Fitting a nanobody to a mixed surface on PtsN

How does a binder cover greasy side chains when charged and polar groups lie right beside them? Burying a hydrocarbon surface is usually favorable, but a polar group stripped of water needs a new partner. That is the problem at this site, a patch of helices and loops on PtsN, the PTS IIA-like nitrogen-regulatory protein from Sebaldella.

Here is the target: MLNNFLDNRCIELKSNYDSYEDLITNVSRELLKYGYVKESFLENILGREKQYPTGFELGGKYNIAIPHTDMENVLKPVIYIVVLDRPVMFKSAEDGKSDISVDIVFVISLNEKDKHIVVLEELMKIFSKNDLIEKIKNSEDKDELIRLIYEEE

And here is the starting nanobody: QVQLVETGGGLVQAGGSLRLSCAASGNISSFNTVGWYRQAPGKQRELVAAITRDGSTNYADSVQGRFTISRDNAKNAVYLQMNSLTPEDTAVYFCNAWKITTDDPSYVGSYWGQGTQVTVSS

Residues are numbered sequentially along each chain, not by an antibody scheme. All the structures are computed, so read every effect on binding as a prediction rather than a measurement.

At the start, the nanobody's CDR3 loop lies across the target's Phe56, Leu120 and Met124 and reaches Arg48 and His68, while CDR1, CDR2 and the framework add further contacts. Each trial mutates the baseline, meaning the best nanobody so far, and is compared with it.

Trial 1. We begin in CDR3 with histidine in place of Pro105, which is predicted to be tolerated. Proline rests against the target's Arg48; histidine makes a backbone hydrogen bond to Arg48, and both touches and hydrogen bonds to Tyr52. Next door, however, the binder's Ser106 loses its hydrogen bonds to the target's Arg48, His68 and His116. Gains and losses may simply cancel, and the baseline stays.

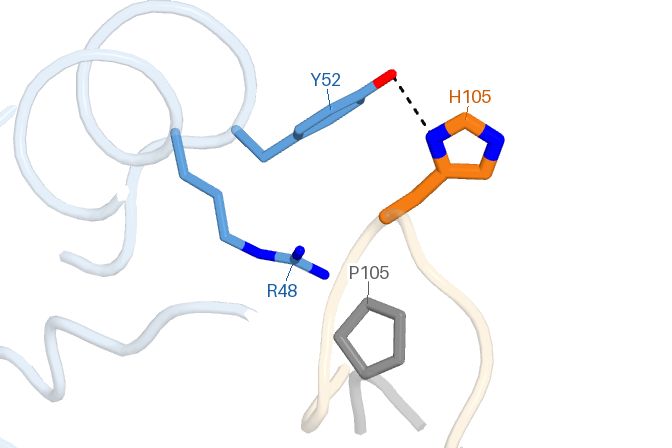
Histidine in place of Pro105 near the target's Arg48 and Tyr52, with the old binder laid onto the new pose, the old side chain gray, the new one orange and target residues blue. Dashes in these pictures mark polar contacts in a single prediction; a bond that most other predictions lack is treated as absent in the text.

Trial 2. With serine in place of Thr102 in CDR3, the modelled interaction gets stronger. Threonine leans on the target's Ile117, whereas serine only grazes Ile117 and Lys113. The gains come elsewhere: the binder's Asp104 hydrogen bonds to the backbone of the target's Met71, Pro105 meets Thr69, and Asn32 settles against Glu121. Perhaps removing the methyl group lets the loop seat itself better. Ser102 joins the baseline.

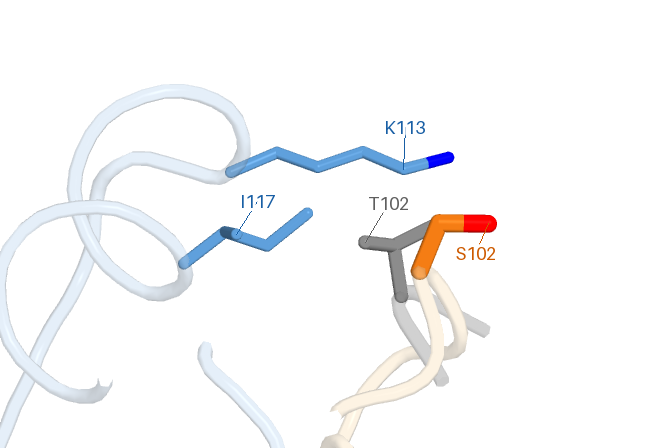
Serine in place of Thr102, with the target's Lys113 and Ile117.

Trial 3. Valine in place of Tyr107, also in CDR3, leaves predicted binding about the same. The tyrosine lies against the target's Arg48 and Tyr52, while valine scarcely reaches Arg48, and the binder's Ser106 loses its backbone hydrogen bond to that arginine. The ring's contacts apparently contribute little overall. We keep the baseline.

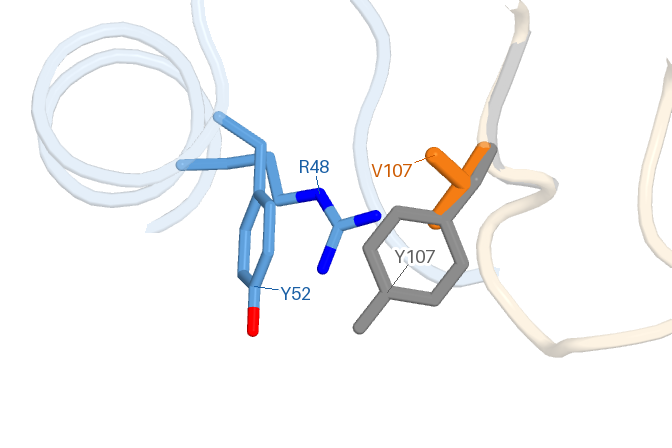
Valine in place of Tyr107, with the target's Arg48 and Tyr52.

Trial 4. Now we put tyrosine in place of Thr33 in CDR1 and glutamine in place of Ser110 in CDR3, and the pair is predicted to improve binding greatly. Threonine hardly reaches the target's Met124; tyrosine spreads over Met124, Lys125 and Ser128, and hydrogen bonds to Ser128. Glutamine keeps serine's contact with the target's Phe56 and adds a hydrogen bond to the Glu57 backbone. Each longer side chain plausibly spans a gap, though we cannot divide the credit. Both are carried forward.

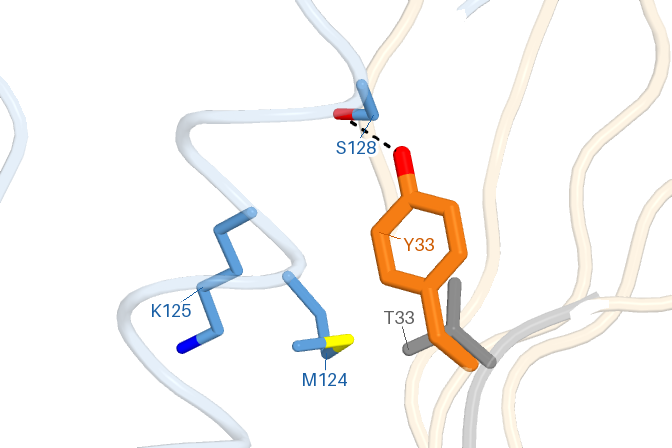
Tyrosine in place of Thr33, with the target's Met124, Lys125 and Ser128.

Trial 5. Serine in place of Asn32 in CDR1 is predicted to impair binding. The asparagine sits against the target's Glu121 and hydrogen bonds to it, but serine makes only glancing contact. Serine can donate a hydrogen bond too, so the likely trouble is reach. Asn32 stays.

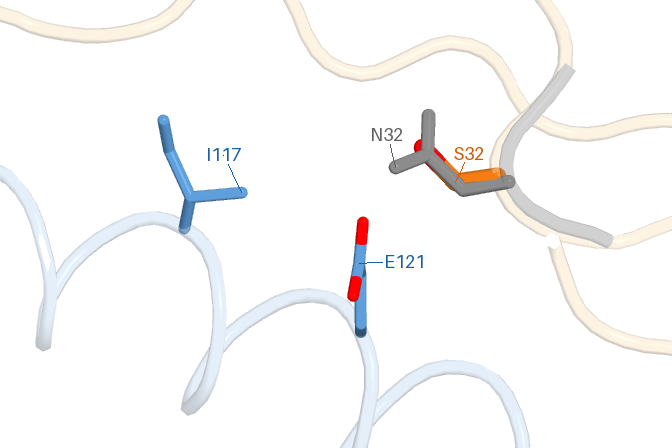
Serine in place of Asn32, with the target's Ile117 and Glu121.

Trial 6. Next comes leucine in place of Tyr107, and the modelled interaction is essentially unchanged. Leucine keeps the contact with the target's Tyr52 and gives up Arg48, while the binder's Ile100 trades the target's Glu121 for Ile117. As with valine, an aromatic ring seems unnecessary here. The baseline stands.

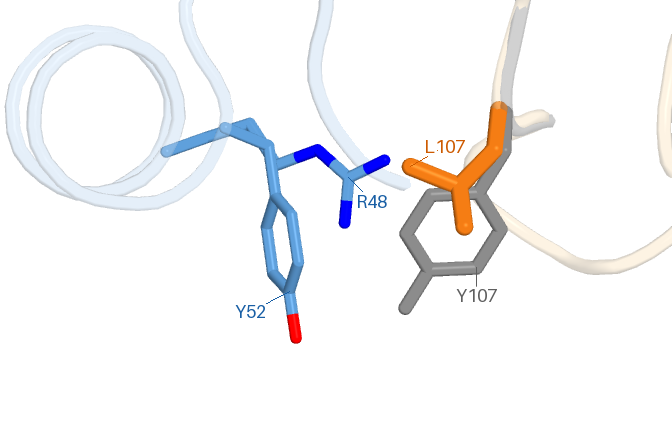
Leucine in place of Tyr107, with the target's Arg48 and Tyr52.

Trial 7. Isoleucine in place of Pro105, together with asparagine in place of Ser106, is predicted to be damaging. Asparagine preserves serine's hydrogen bonds and fits closer to the target's His116. Isoleucine keeps proline's contact with Arg48 but loses Thr69 and Asp70, and the binder's Asp104 comes away from the target's Met71. This stretch of CDR3 may be less well seated, although neither mutation can be blamed alone. Neither is kept.

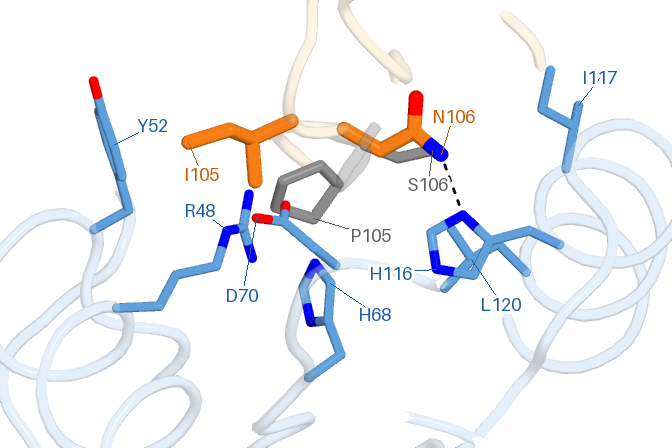
Asparagine in place of Ser106 and isoleucine in place of Pro105, with target residues including Arg48, His68, Asp70 and His116.

Trial 8. We try tyrosine in place of Trp98 and tyrosine in place of Asp103, both in CDR3, and the modelled interaction gets weaker. Tryptophan covers the target's Phe56, Leu58, Met124 and Phe127; the smaller ring misses Leu58. Tyr103 reaches the target's Lys113 and Ile117, where aspartate has no lasting partner, but the binder's framework Tyr37 loses a hydrogen bond to the target's Ser128 backbone. Poorer coverage of the hydrophobic patch is one possible cause. We drop the pair.

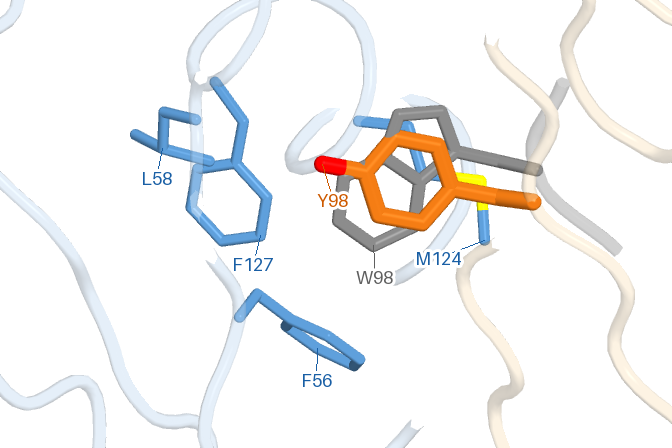
Tyrosine in place of Trp98, with the target's Phe56, Leu58, Met124 and Phe127.

Trial 9. Alanine in place of Ser102 is predicted to be tolerated. Like serine, it just brushes the target's Ile117, which the binder's Ile100 now contacts. The hydroxyl looks dispensable, so serine's advantage over threonine probably comes from being small and unbranched. Serine remains in the baseline.

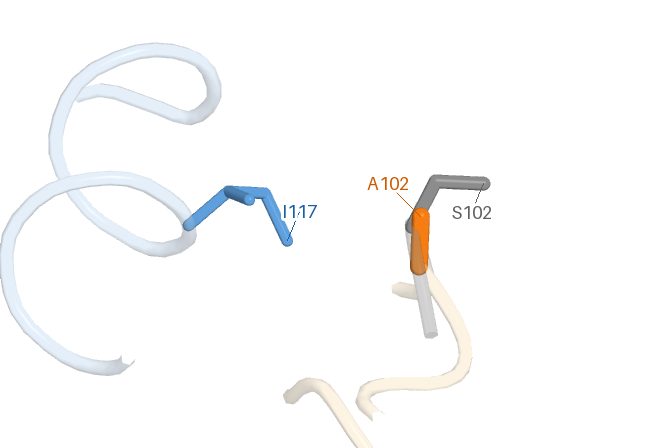
Alanine in place of Ser102, with the target's Ile117.

Trial 10. Tyrosine in place of Ser106 is predicted to be advantageous. The backbone hydrogen bonds to the target's Arg48 and His68 persist. Serine's hydrogen bond to His116 goes, and the ring instead nestles against His68, His116 and Leu120. Burying a broad aromatic surface apparently outweighs that small polar contact. Tyr106 enters the baseline.

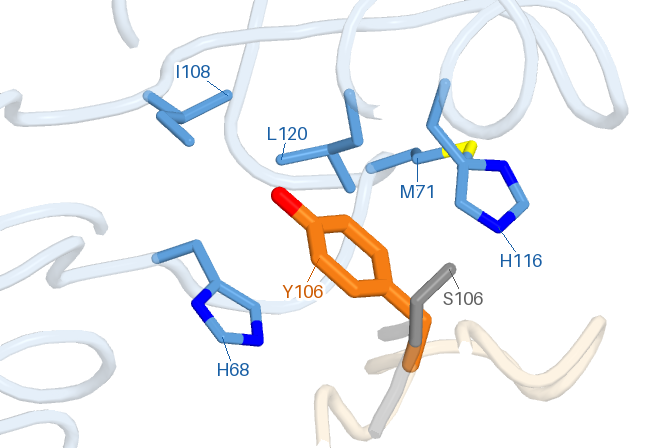
Tyrosine in place of Ser106, with target residues including His68, His116 and Leu120.

Trial 11. With glutamate in place of Tyr107, predicted binding hardly moves. Glutamate still touches the target's Tyr52 and turns the contact with Arg48 into a salt bridge, while the binder's framework Gln44 loses a hydrogen bond to the target's Lys61 backbone. A salt bridge may only repay the cost of taking its charges out of water. We stay with tyrosine.

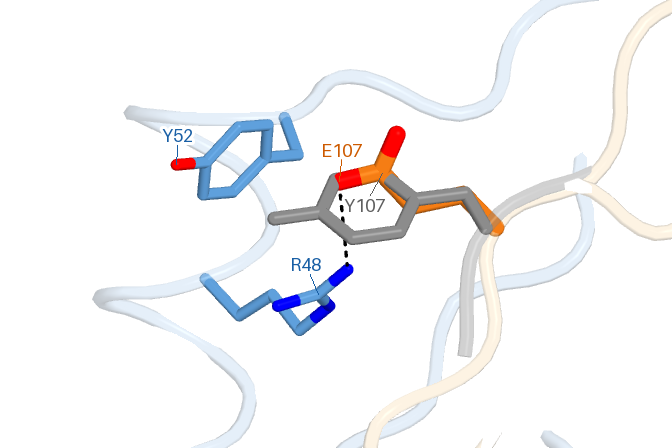
Glutamate in place of Tyr107, with the target's Arg48 and Tyr52.

Trial 12. Combining tryptophan in place of Tyr107 with tyrosine in place of Gln110 is predicted to impair binding severely. Tryptophan keeps the target's Tyr52 but loses Arg48, and Tyr110 reproduces glutamine's contacts with Phe56 and the Glu57 backbone. In the binder's framework, Gln44 and Leu47 let go of the target's Lys61 and Lys129, respectively. These modest changes do not explain so large an effect or say which mutation causes it. Both are set aside.

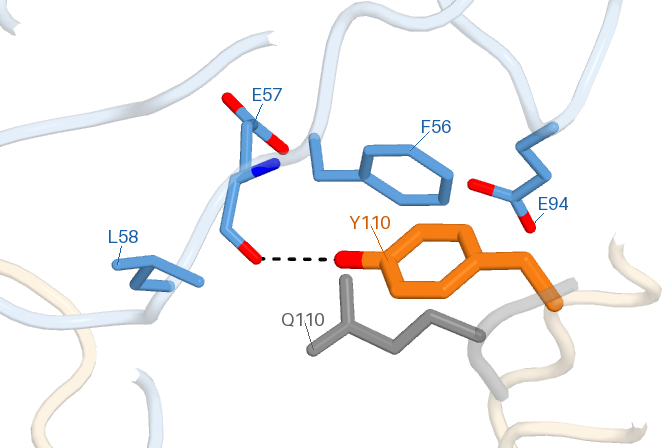
Tyrosine in place of Gln110, with the target's Phe56, Glu57, Leu58 and Glu94.

Trial 13. Put arginine in place of Tyr33, and the modelled interaction gets weaker. Arginine still hydrogen bonds to the target's Ser128, but the ring's close fit over Met124, Lys125 and Ser128 is gone, as is the hold of the binder's Tyr37 on Ser128. A new salt bridge from the binder's Asp54 to the target's Lys125 does not compensate. This suggests that Tyr33 matters for the surface it covers, beyond its hydrogen bond, and it stays.

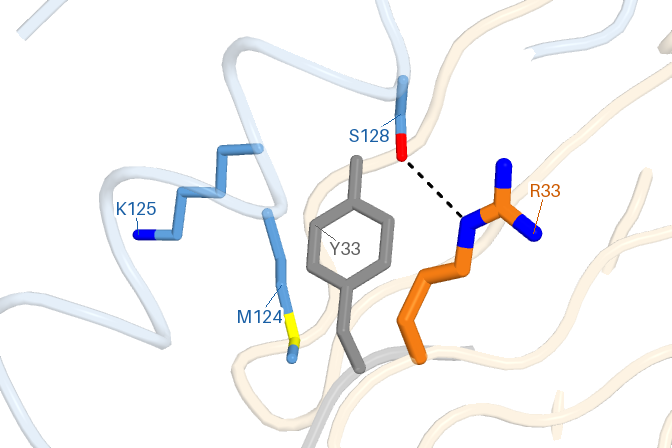
Arginine in place of Tyr33, with the target's Met124, Lys125 and Ser128.

Trial 14. Asparagine in place of Tyr106, along with tryptophan in place of Tyr107, is predicted to be very damaging. Asn106 loses the backbone hydrogen bonds and only skims the target's Arg48 and Tyr52. Trp107 leaves those residues for the target's His68, His116 and Leu120, formerly covered by Tyr106, and its Ile108 and Leu110. The whole pose shifts, and the binder's Tyr33 slips off the target's Met124 and Lys125. Filling the same hollow from the neighboring position seems to cost contacts elsewhere. The baseline holds.

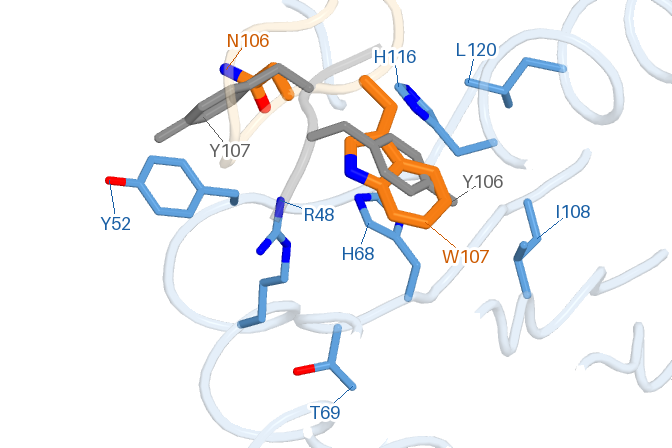
Tryptophan in place of Tyr107 and asparagine in place of Tyr106, with target residues including Arg48, Tyr52, His68, His116 and Leu120.

Trial 15. For tryptophan in place of Pro105, the prediction is impaired binding. The larger ring retains the target's Arg48 and Asp70 but loses Thr69, and the binder's Asp104, Gln44 and Leu47 each give up contact. Since histidine is tolerated in an earlier baseline, proline need not be unique; tryptophan may just be too bulky. We keep Pro105.

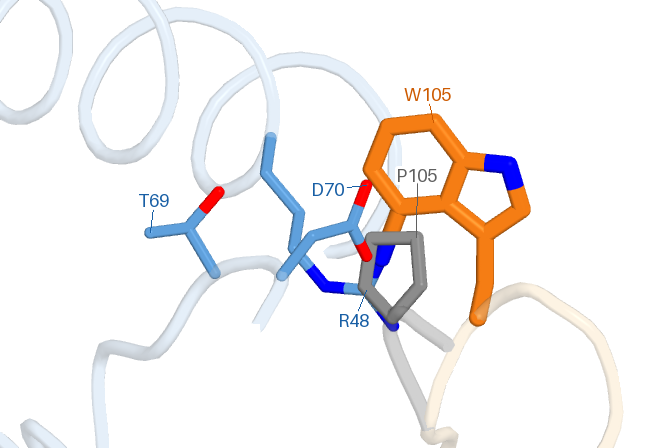
Tryptophan in place of Pro105, with the target's Arg48, Thr69 and Asp70.

Trial 16. With glycine in place of Asp103 and valine in place of Tyr106, the modelled interaction gets weaker. Aspartate only grazes the target's His116, and glycine has no steady partner. Valine keeps the backbone hydrogen bonds and touches His116, but lacks the ring's fit against His68 and Leu120. The binder's Asp104 also comes near the target's like-charged Asp70. Losing the ring is a plausible cause, though glycine's flexibility could contribute. Neither mutation goes forward.

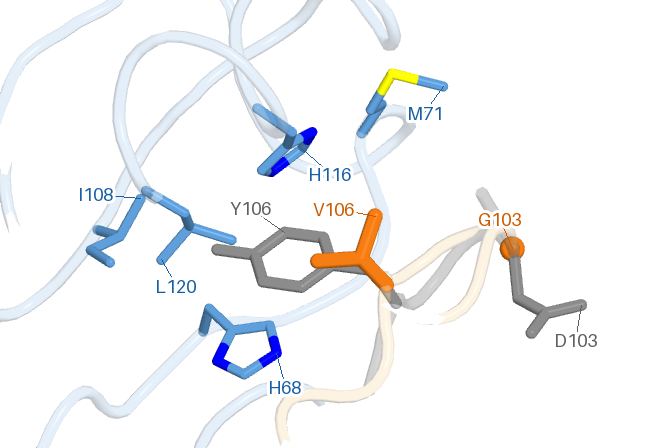
Valine in place of Tyr106 and glycine in place of Asp103, with target residues including His68, His116 and Leu120.

Trial 17. Leucine in place of Asn32 is predicted to be highly damaging. It touches the target's Leu120 and Glu121 but cannot replace asparagine's hydrogen bond to the glutamate. The binder's Tyr33 and Tyr37 also lose their hydrogen bonds to the target's Ser128, despite new CDR2 contacts with Lys125 and Lys129. Taken with the serine result, this suggests that Glu121 needs a donor long enough to reach it. Asn32 is retained.

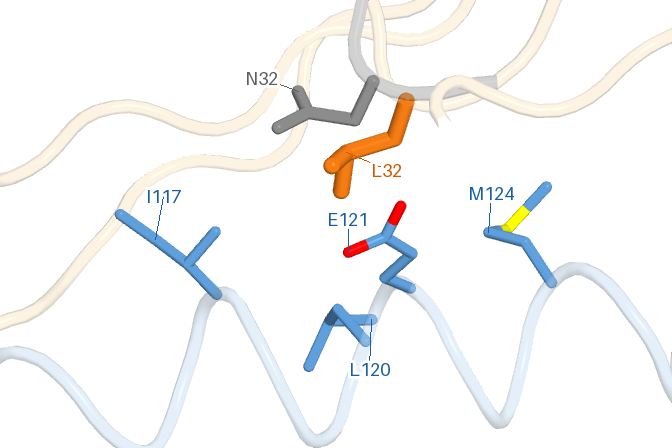
Leucine in place of Asn32, with the target's Ile117, Leu120, Glu121 and Met124.

Trial 18. We pair leucine in place of Pro105 with asparagine in place of Tyr106, and the modelled interaction gets much weaker. Leucine holds none of proline's contacts with the target's Arg48, Thr69 and Asp70. Asparagine keeps His116 and the backbone hydrogen bond to His68, but loses Arg48 and Leu120. The binder's Asp104 also releases the target's Asp70 and Met71. This part of CDR3 appears to loosen as a unit, and we discard the pair.

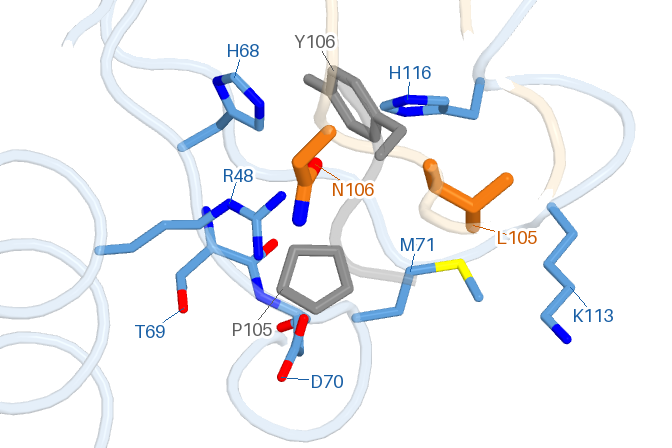
Asparagine in place of Tyr106 and leucine in place of Pro105, with target residues including Arg48, His68, Asp70, Met71 and His116.

The best design is therefore the baseline from trial 10, carrying Tyr33, Ser102, Tyr106 and Gln110. It is predicted to bind far better than the starting nanobody, and its interface is modelled with confidence.

Here is its sequence: QVQLVETGGGLVQAGGSLRLSCAASGNISSFNYVGWYRQAPGKQRELVAAITRDGSTNYADSVQGRFTISRDNAKNAVYLQMNSLTPEDTAVYFCNAWKITSDDPYYVGQYWGQGTQVTVSS

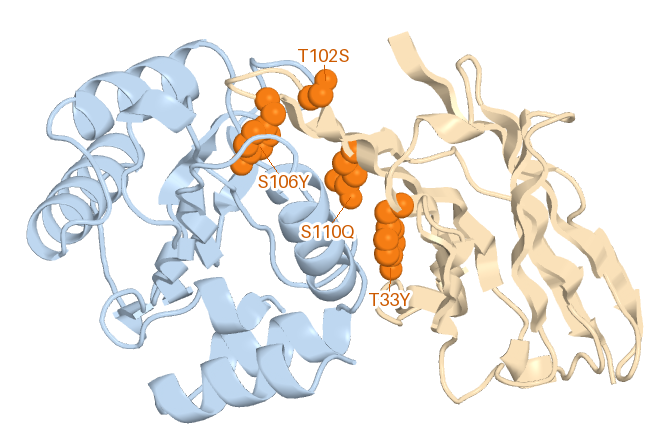
The whole final complex, with the target pale blue, the binder pale orange and the side chains that differ from the start as orange spheres.

So what does this target want? The predictions favor aromatic rings at particular spots: binder Tyr33 over the target's Met124, Lys125 and Ser128, and binder Tyr106 against its His68, His116 and Leu120. Binder Trp98 covers the hydrophobic patch around the target's Phe56 and Phe127, supported by Ile100 and Val108, although none of these is tested alone.

Around that core, the predictions favor well-placed polar partners. Binder Asn32 serves the target's Glu121, and the backbone at binder position 106 holds its Arg48 and His68. Binder Gln110 reaches the target's Glu57 backbone, though its benefit is seen only together with Tyr33. Position 102 does best small, as serine or alanine, and proline is a sound choice at 105. Position 107 is permissive, accepting tyrosine, valine, leucine or glutamate.

The predictions advise against shortening Asn32 or making it hydrophobic, giving up the rings at 33 or 106, and putting tryptophan at 105. Tryptophan at 107 also deserves caution, since both pairs containing it fare very poorly. In these models, a new contact tends to pay only when the contacts around it survive.